# Mutating a nanobody against the phosphocarrier protein HPr

The most distinctive residue at this site is a histidine, the one HPr uses to relay phosphate in bacterial sugar uptake. The target is HPr from Eubacteriales, and the site runs from that histidine's loop across neighbouring helices. The binder is a 119-residue nanobody.

Target sequence: MKQFEFALQNEHGLHARPAGLFIQTCNKFQSAVSLYKADQKYNGKSMLGILKMAASKGDVIRVEVEGTDESDAIAEIKVLIHSNFGE

Starting nanobody: QVKLQESGGGLVQPGESLTLSCAVSVRVSSLDTTGWYRQAPGKQREMVASIDRGGRTYYLDSVKGRFTVSRDNTKNTVKLQMNSLKPEDTAIYYCNALRRSGSDVDEYWGQGTQVTVSS

Predicted starting complex, target first:
């Protein structure tokens, strides 16, 4: 299992575009991807899960990745997040 | 409570176009996210395109530049314009909607429409 935390920088949160890019990135990998906000767990491969998380700019989110390709998955997820989900 | 009905699927030749339409039983502007998923035989359902309340869009890399998602608030429809169709686009296409209700989010699906691109 690999994990890291980040503070969301996107002005309008994880709306359809950043959420879609995140899901597409995660779906390249077999590993399960979980997002945590305020001690609640959300499915990182699901638009429903990401919208239920209701993340806003400044929220601290923890990403957990678990699977046989978890090291490759977390590396690519970090690249996306550091680019502000392409925004 | 929200009903979605797809139409516009069919059989086409490679390079042709189709327009999918999704009739929504509520005002489209009341939905947080609407979009399209597809599922090919033996594959997992994948998000193809989505559009949020502010009009921001997402597209799957393999369809970007060929497909356009849009909504018509007057007709309460969500559309997917599919250009330059390829055999790889063959799938059942599903309309999807997410609606925030207080602190919760509800998800709704259409029944699906078949798109077949002959090889």
């Amino acid at each position: 299992m690999k994990q890291f935390e980040f503070a969301l920088q996107n002005e309008h949160g994880l709306h359809a575009r950043p959420a879609g890019l995140f899901i597409q990135t995660c779906n390249k990998f077999q590993s399960a991807v979980s997002l945590y906000k305020a001690d609640q767990k959300y499915n990182g491969k699901s638009m429903l899960g990401i919208l239920k998380m209701a993340a806003s700019k400044g929220d601290v989110i923890r990403v957990e990745v678990e699977g046989t390709d978890e090291s490759d998955a977390i590396a690519e997820i970090k690249v996306l997040i550091h680019s502000n989900f392409g925004e | 409570q929200v009903k979605l009905q797809e139409s516009g699927g069919g059989l086409v030749q490679p390079g042709e176009s189709l327009t999918l339409s999704c009739a929504v039983s509520v005002r489209v502007s009341s939905l947080d996210t609407t979009g399209w998923y597809r599922q090919a035989p033996g594959k997992q359902r994948e998000m193809v395109a989505s559009i949020d309340r502010g009009g921001r869009t997402y597209y799957l890399d393999s369809v970007k530049g060929r497909f356009t998602v849009s909504r018509d608030n007057t007709k309460n429809t969500v559309k997917l314009q599919m250009n330059s169709l390829k055999p790889e686009d063959t799938a059942i296409y599903y309309c999807n909607a997410l609606r925030r209700s207080g602190s919760d989010v509800d998800e709704y699906w259409g029944q699906g429409t078949q798109v077949t691109v002959s090889s």

All structures here are computed, and each effect comes from a model's rating of the interface rather than from a measurement. Numbering is sequential along each chain, with no antibody scheme applied. Each design adds one mutation to the best design so far, initially the starting nanobody, which the model cannot place reliably on HPr.

## Design 1: V105I

The binder's Val105, in CDR3, has no dependable contacts yet. Lengthening it to isoleucine gives a design predicted to bind more weakly. The placement stays uncertain, so no particular contact can be blamed.

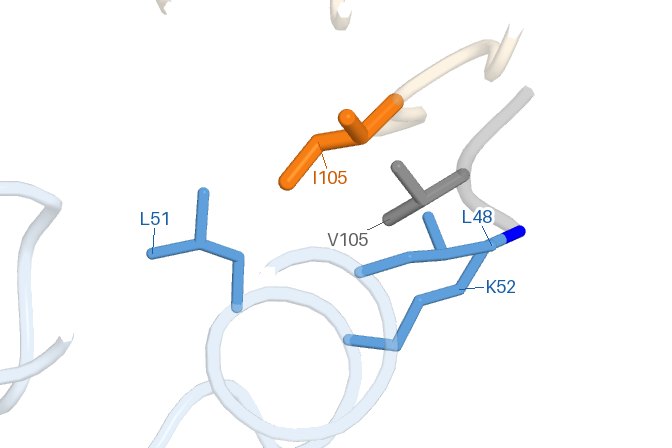
V105I near the target's Leu48, Leu51 and Lys52, with the old side chain gray, the new one orange and target residues blue. These views use one predicted model apiece and draw its polar contacts as dashes; the text goes by what most predictions agree on, which may be fewer bonds.

## Design 2: R100Y

Tyrosine replaces the binder's Arg100, another CDR3 residue without established partners. Predicted binding is weaker. The mutation trades a flexible positive side chain for a neutral ring, but the complex is too ill-defined to show why that matters.

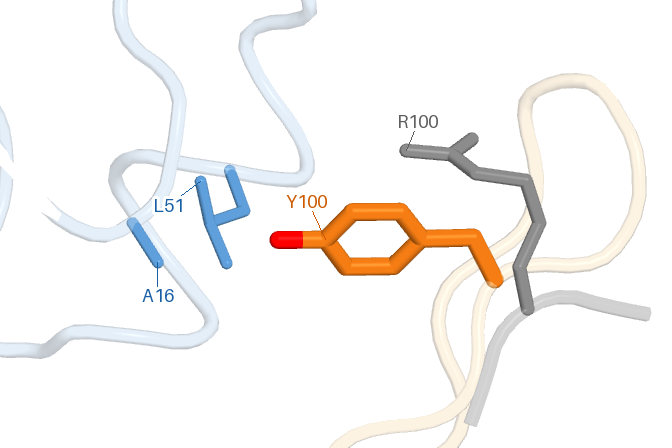
R100Y with the target's Ala16 and Leu51, the old binder laid onto the new pose.

## Design 3: V105W

The binder's Val105, still without known contacts, becomes tryptophan. This design is also predicted to bind more weakly, and it remains unsettled on HPr. Two larger hydrophobic residues now trail valine, hinting that extra bulk is unhelpful here.

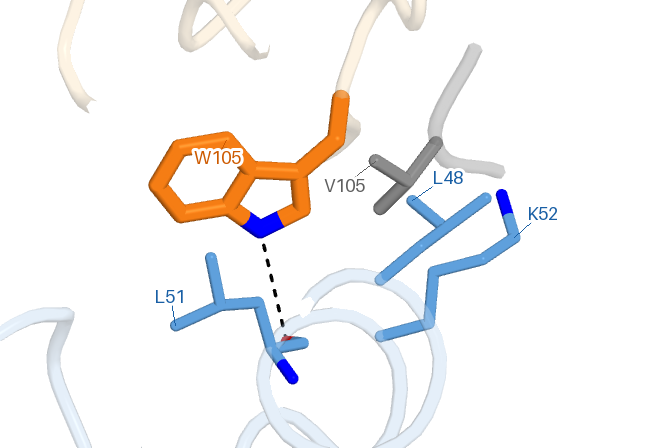
V105W beside the target's Leu48, Leu51 and Lys52.

## Design 4: L98A

Leu98 in the binder's CDR3, whose partners are likewise unresolved, is cut back to alanine. The model predicts weaker binding. Lost hydrophobic surface is a plausible cause, though there is no trustworthy pose to check it against.

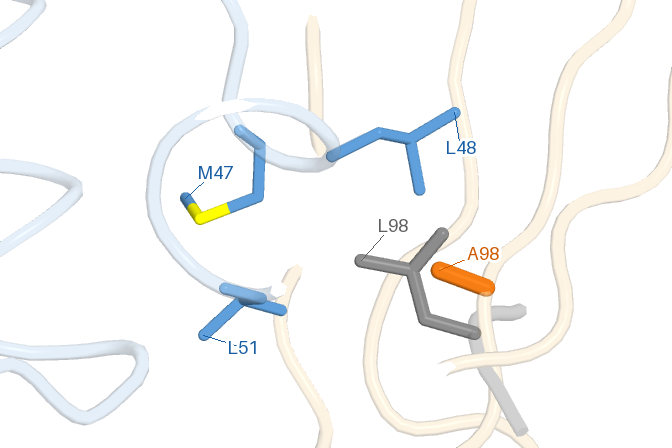
L98A alongside the target's Met47, Leu48 and Leu51.

## Design 5: R56L

In the binder's CDR2, Arg56 has no assignable contacts and is changed to leucine. The result is predicted to bind more weakly, with the docking still in doubt. The starting nanobody remains the best design so far.

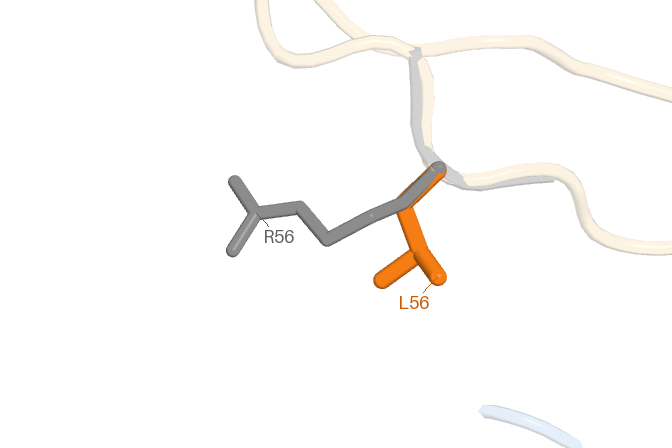
R56L, with the old binder laid onto the new pose and no target residue close enough to draw.

## Design 6: R56G

The same binder arginine now loses its side chain altogether. This design is predicted to bind more tightly, and R56G is carried forward.

There is now a pose to read, in which Gly56 just grazes the target's Ala16. Since leucine also removes the charge and does not help, the benefit probably comes from glycine's small size or backbone freedom.

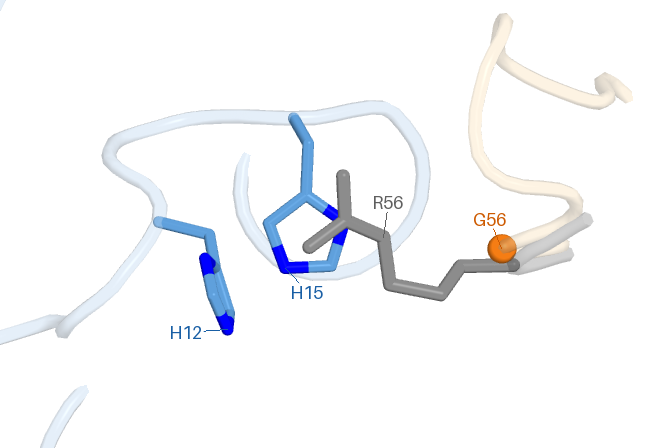
R56G near the target's His12 and His15.

## Design 7: R100L

The binder's Arg100, which now hydrogen bonds to the backbone of the target's Leu51, becomes leucine. Predicted binding is much weaker, and the model loses its grip on the placement.

Arginine can reach a backbone carbonyl and donate a hydrogen bond, which leucine's side chain cannot. Tyrosine's earlier showing also fits a need for a long, flexible donor.

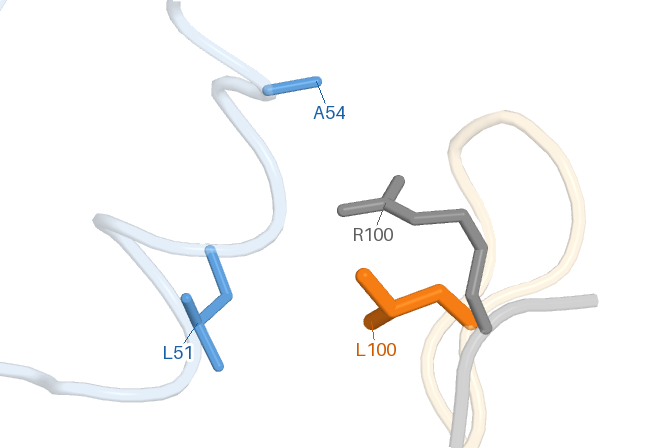
R100L with the target's Leu51 and Ala54.

## Design 8: Y58W

Tyr58 in the binder's CDR2 lies against the target's Gly20, Leu21 and Gln24 and hydrogen bonds to Gln24. With tryptophan there, the nanobody is predicted to bind much more tightly, so Y58W joins R56G.

Trp58 covers the same residues, and its hydrogen bond goes to the backbone of Gly20 instead. A glycine leaves an open patch on a helix surface, and the broad indole ring likely covers that patch better.

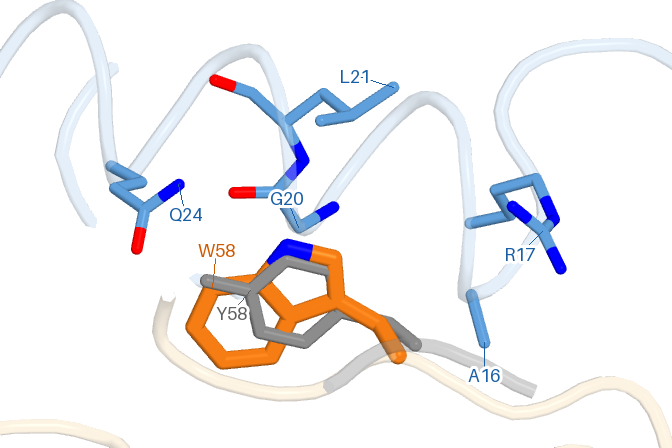
Y58W against the target's Ala16, Arg17, Gly20, Leu21 and Gln24.

## Design 9: E107A

The binder's Glu107, in CDR3, rests against the target's Leu48 and is shortened to alanine. The design is predicted to bind far more weakly and has no reliable placement.

One packing contact hardly explains so large a drop. Glutamate may also support the shape of CDR3 or contribute through its charge.

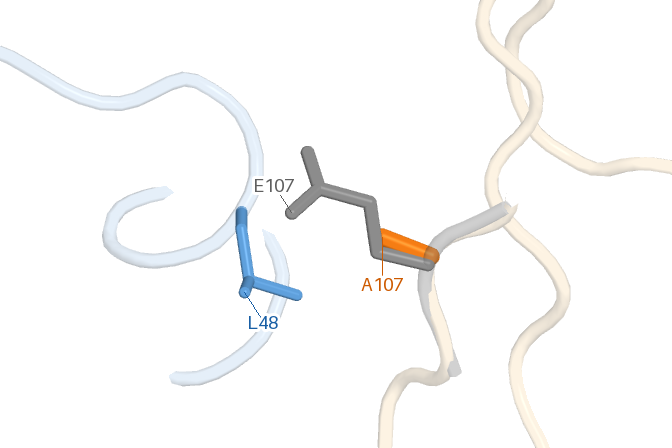
E107A near the target's Leu48, the variant laid onto the earlier design's pose.

## Design 10: Y59I

Tyr59 in the binder's CDR2 only brushes the target's Gln24. Swapping it for isoleucine gives tighter predicted binding, and the mutation is kept.

Ile59 has no consistent contact with HPr, so any benefit is presumably indirect. Beta-branched residues suit strands, and this one might steady the binder's neighbouring Trp58.

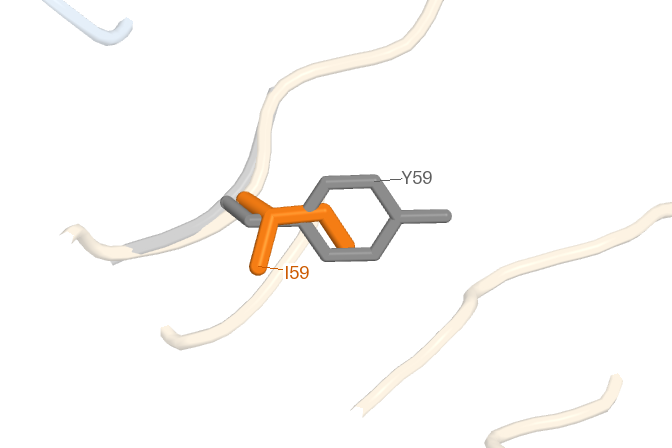
Y59I, with no target residue close enough to draw.

## Design 11: G56L

The binder's Gly56, in faint contact with the target's Ala16, becomes leucine. The model expects this design to bind much more weakly.

Leu56 does pack against the target's His15 and Arg17, but the binder's Asp52 loses its hydrogen bond to the Ala16 backbone. A bulky side chain apparently nudges CDR2 out of position, which fits glycine beating both arginine and leucine. New contacts can cost more than they bring.

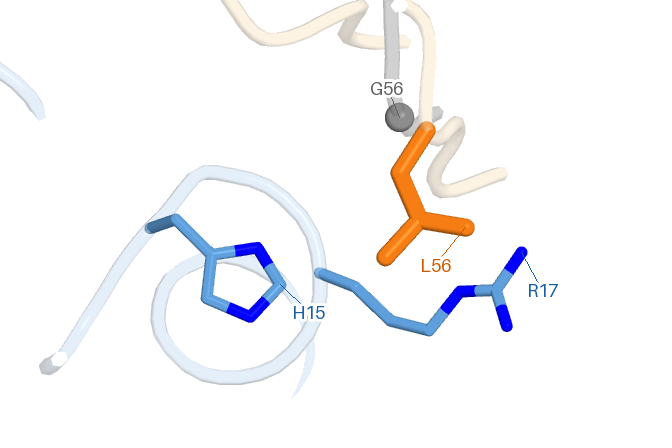
G56L beside the target's His15 and Arg17.

## Design 12: W58H

In the best design so far, the binder's Trp58 spans the target's Arg17, Gly20, Leu21 and Gln24. Histidine in its place is predicted to bind far more weakly.

His58 hydrogen bonds to the Gly20 backbone and packs against Gly20 and Leu21, but no longer covers Arg17 or Gln24. That suggests tryptophan's value lies in its area more than in a hydrogen bond.

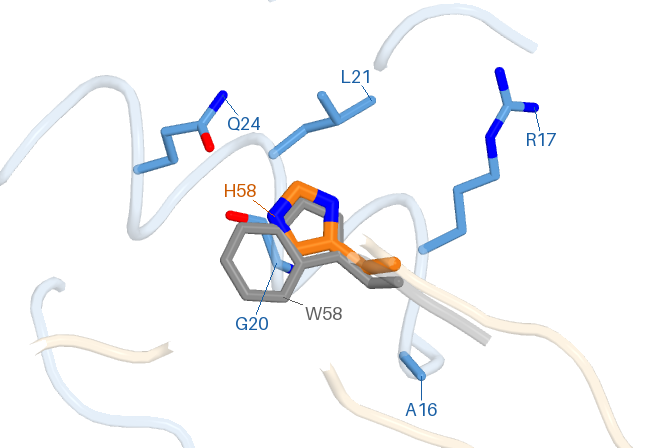
W58H with the target's Ala16, Arg17, Gly20, Leu21 and Gln24.

## Design 13: D32N

Asp32 in the binder's CDR1 sits against the target's Leu51 and is changed to asparagine. Predicted binding is essentially unchanged, and aspartate stays.

Asn32 makes the same contact. The two residues are nearly the same shape, so the negative charge seems to matter little here.

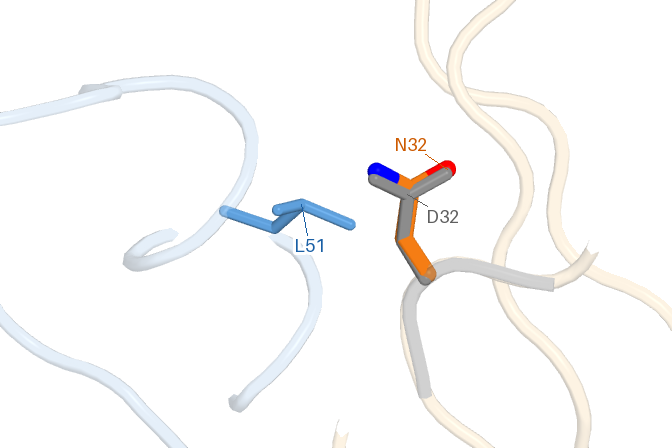
D32N next to the target's Leu51.

## Design 14: V105H

The binder's Val105 now nestles among the target's Leu48, Leu51 and Lys52. Mutating it to histidine makes predicted binding much weaker.

His105 keeps Leu51 and Lys52 but loses Leu48, and the binder's Arg100 loses its bond to the Leu51 backbone. With isoleucine and tryptophan also trailing valine, albeit in uncertain poses, the spot appears to need a compact hydrophobic side chain.

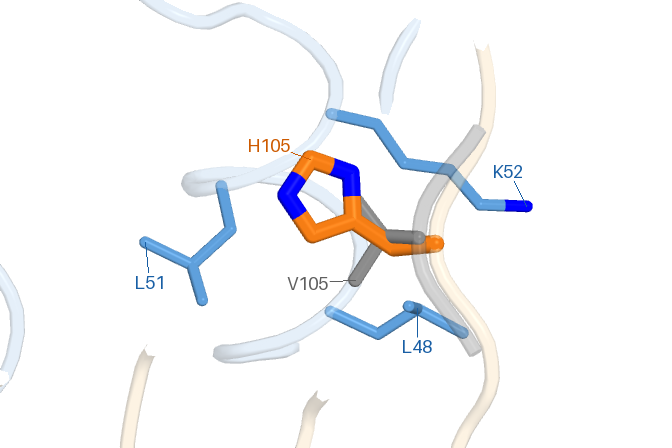
V105H among the target's Leu48, Leu51 and Lys52.

## Design 15: L98V

The binder's Leu98 touches the target's Met47, Leu48 and Leu51. A valine here is predicted to bind more weakly.

Val98 reaches only Leu51, and the binder's Val105 loses its own contact with that residue. Together with the alanine result, this suggests that leucine's length is needed to span the hydrophobic patch.

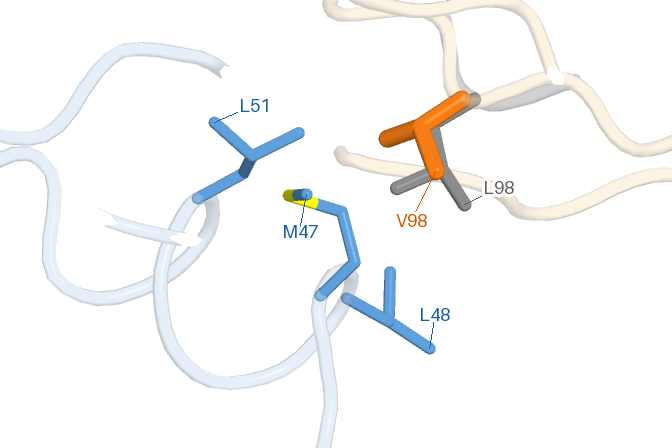
L98V facing the target's Met47, Leu48 and Leu51.

## Design 16: D52V

Asp52 in the binder's CDR2 packs against the target's His15 and Ala16, hydrogen bonding to His15 and to the Ala16 backbone. It becomes valine. The design is predicted to bind much more weakly, and its position on HPr becomes uncertain.

Valine's side chain can form neither bond, so the loop probably loses a polar anchor.

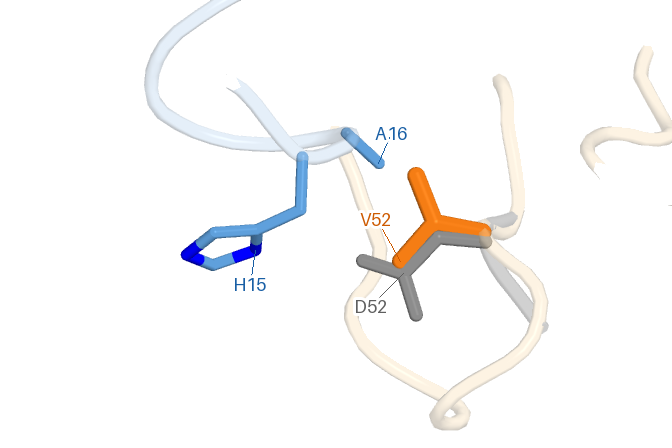
D52V near the target's His15 and Ala16, the variant laid onto the earlier design's pose.

## Design 17: D52H

Histidine now replaces the binder's Asp52, with its bonds to the target's His15 and Ala16. Again, predicted binding is far weaker.

His52 keeps the packing and the Ala16 backbone bond, but not the bond to His15. Polarity alone seems insufficient. Ala16 lies at the start of a helix, where exposed backbone NH groups suit a small, negative acceptor, and neither replacement is one.

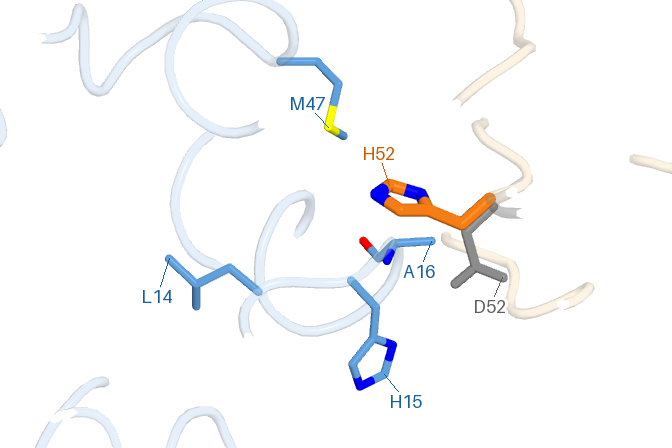
D52H with the target's Leu14, His15, Ala16 and Met47.

## Design 18: W58Y

The binder's Trp58, lying across the target's Arg17, Gly20, Leu21 and Gln24, reverts to tyrosine. The nanobody is predicted to bind much more weakly.

Tyr58 regains the hydrogen bond to Gln24 but misses Arg17, while the binder's framework Met47 picks up a contact with the target's Gly20. Neither gain appears to make up for the smaller ring.

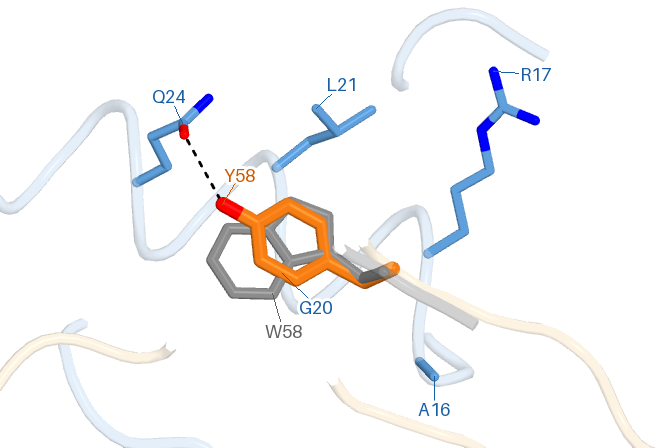
W58Y against the target's Ala16, Arg17, Gly20, Leu21 and Gln24.

## Design 19: S50A

Ser50 in the binder's CDR2 makes only glancing contact with the target's Ala16 and Met47. With alanine, the design is predicted to bind more tightly, and S50A is kept.

Ala50 touches the same residues just as lightly, so the contacts do not explain the gain. Removing a hydroxyl from nonpolar surroundings may be what helps.

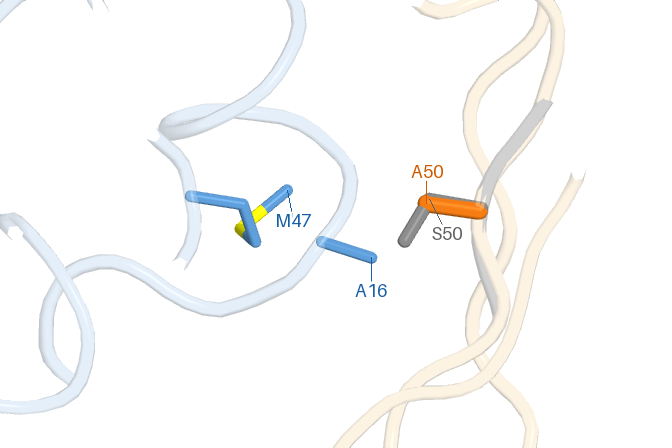
S50A near the target's Ala16 and Met47.

## The best design overall

The best design carries S50A, R56G, Y58W and Y59I. It is predicted to bind far more tightly than the starting nanobody, and the model is confident in its interface.

Final nanobody: QVKLQESGGGLVQPGESLTLSCAVSVRVSSLDTTGWYRQAPGKQREMVAAIDRGGGTWILDSVKGRFTVSRDNTKNTVKLQMNSLKPEDTAIYYCNALRRSGSDVDEYWGQGTQVTVSS

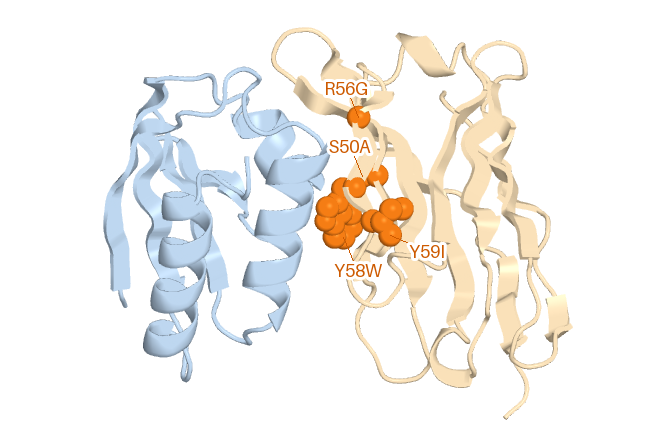
The whole final complex, with the target pale blue, the binder pale orange and side chains that differ from the start as orange spheres.

## What HPr wants from a binder

Over the target's Arg17, Gly20, Leu21 and Gln24, the predictions favor a broad aromatic ring: tryptophan at binder position 58, well ahead of tyrosine or histidine. Beside the target's His15 and Ala16, they favor the small acceptor Asp52, which retains its Ala16 backbone bond in the final model, although the His15 contacts drop out. Nearby in the binder, glycine is preferred at 56, alanine at 50 and isoleucine at 59.

On the target's Met47, Leu48 and Leu51 patch, the predictions favor closely sized hydrophobic residues, the binder's Leu98 and Val105. These are backed by its Arg100, bonding to the Leu51 backbone, and its Glu107, against Leu48. Binder position 32 accepts aspartate or asparagine. The binder's framework also takes part, though untested by mutation: its Met47 meets the target's Ile23 and Met47, its Leu60 packs against Gln24, and its Asp61 hydrogen bonds to that glutamine.

In the binder, the predictions argue against adding bulk at 56 or 105, shrinking 58 or 98, and giving up the charged side chains at 52, 100 or 107.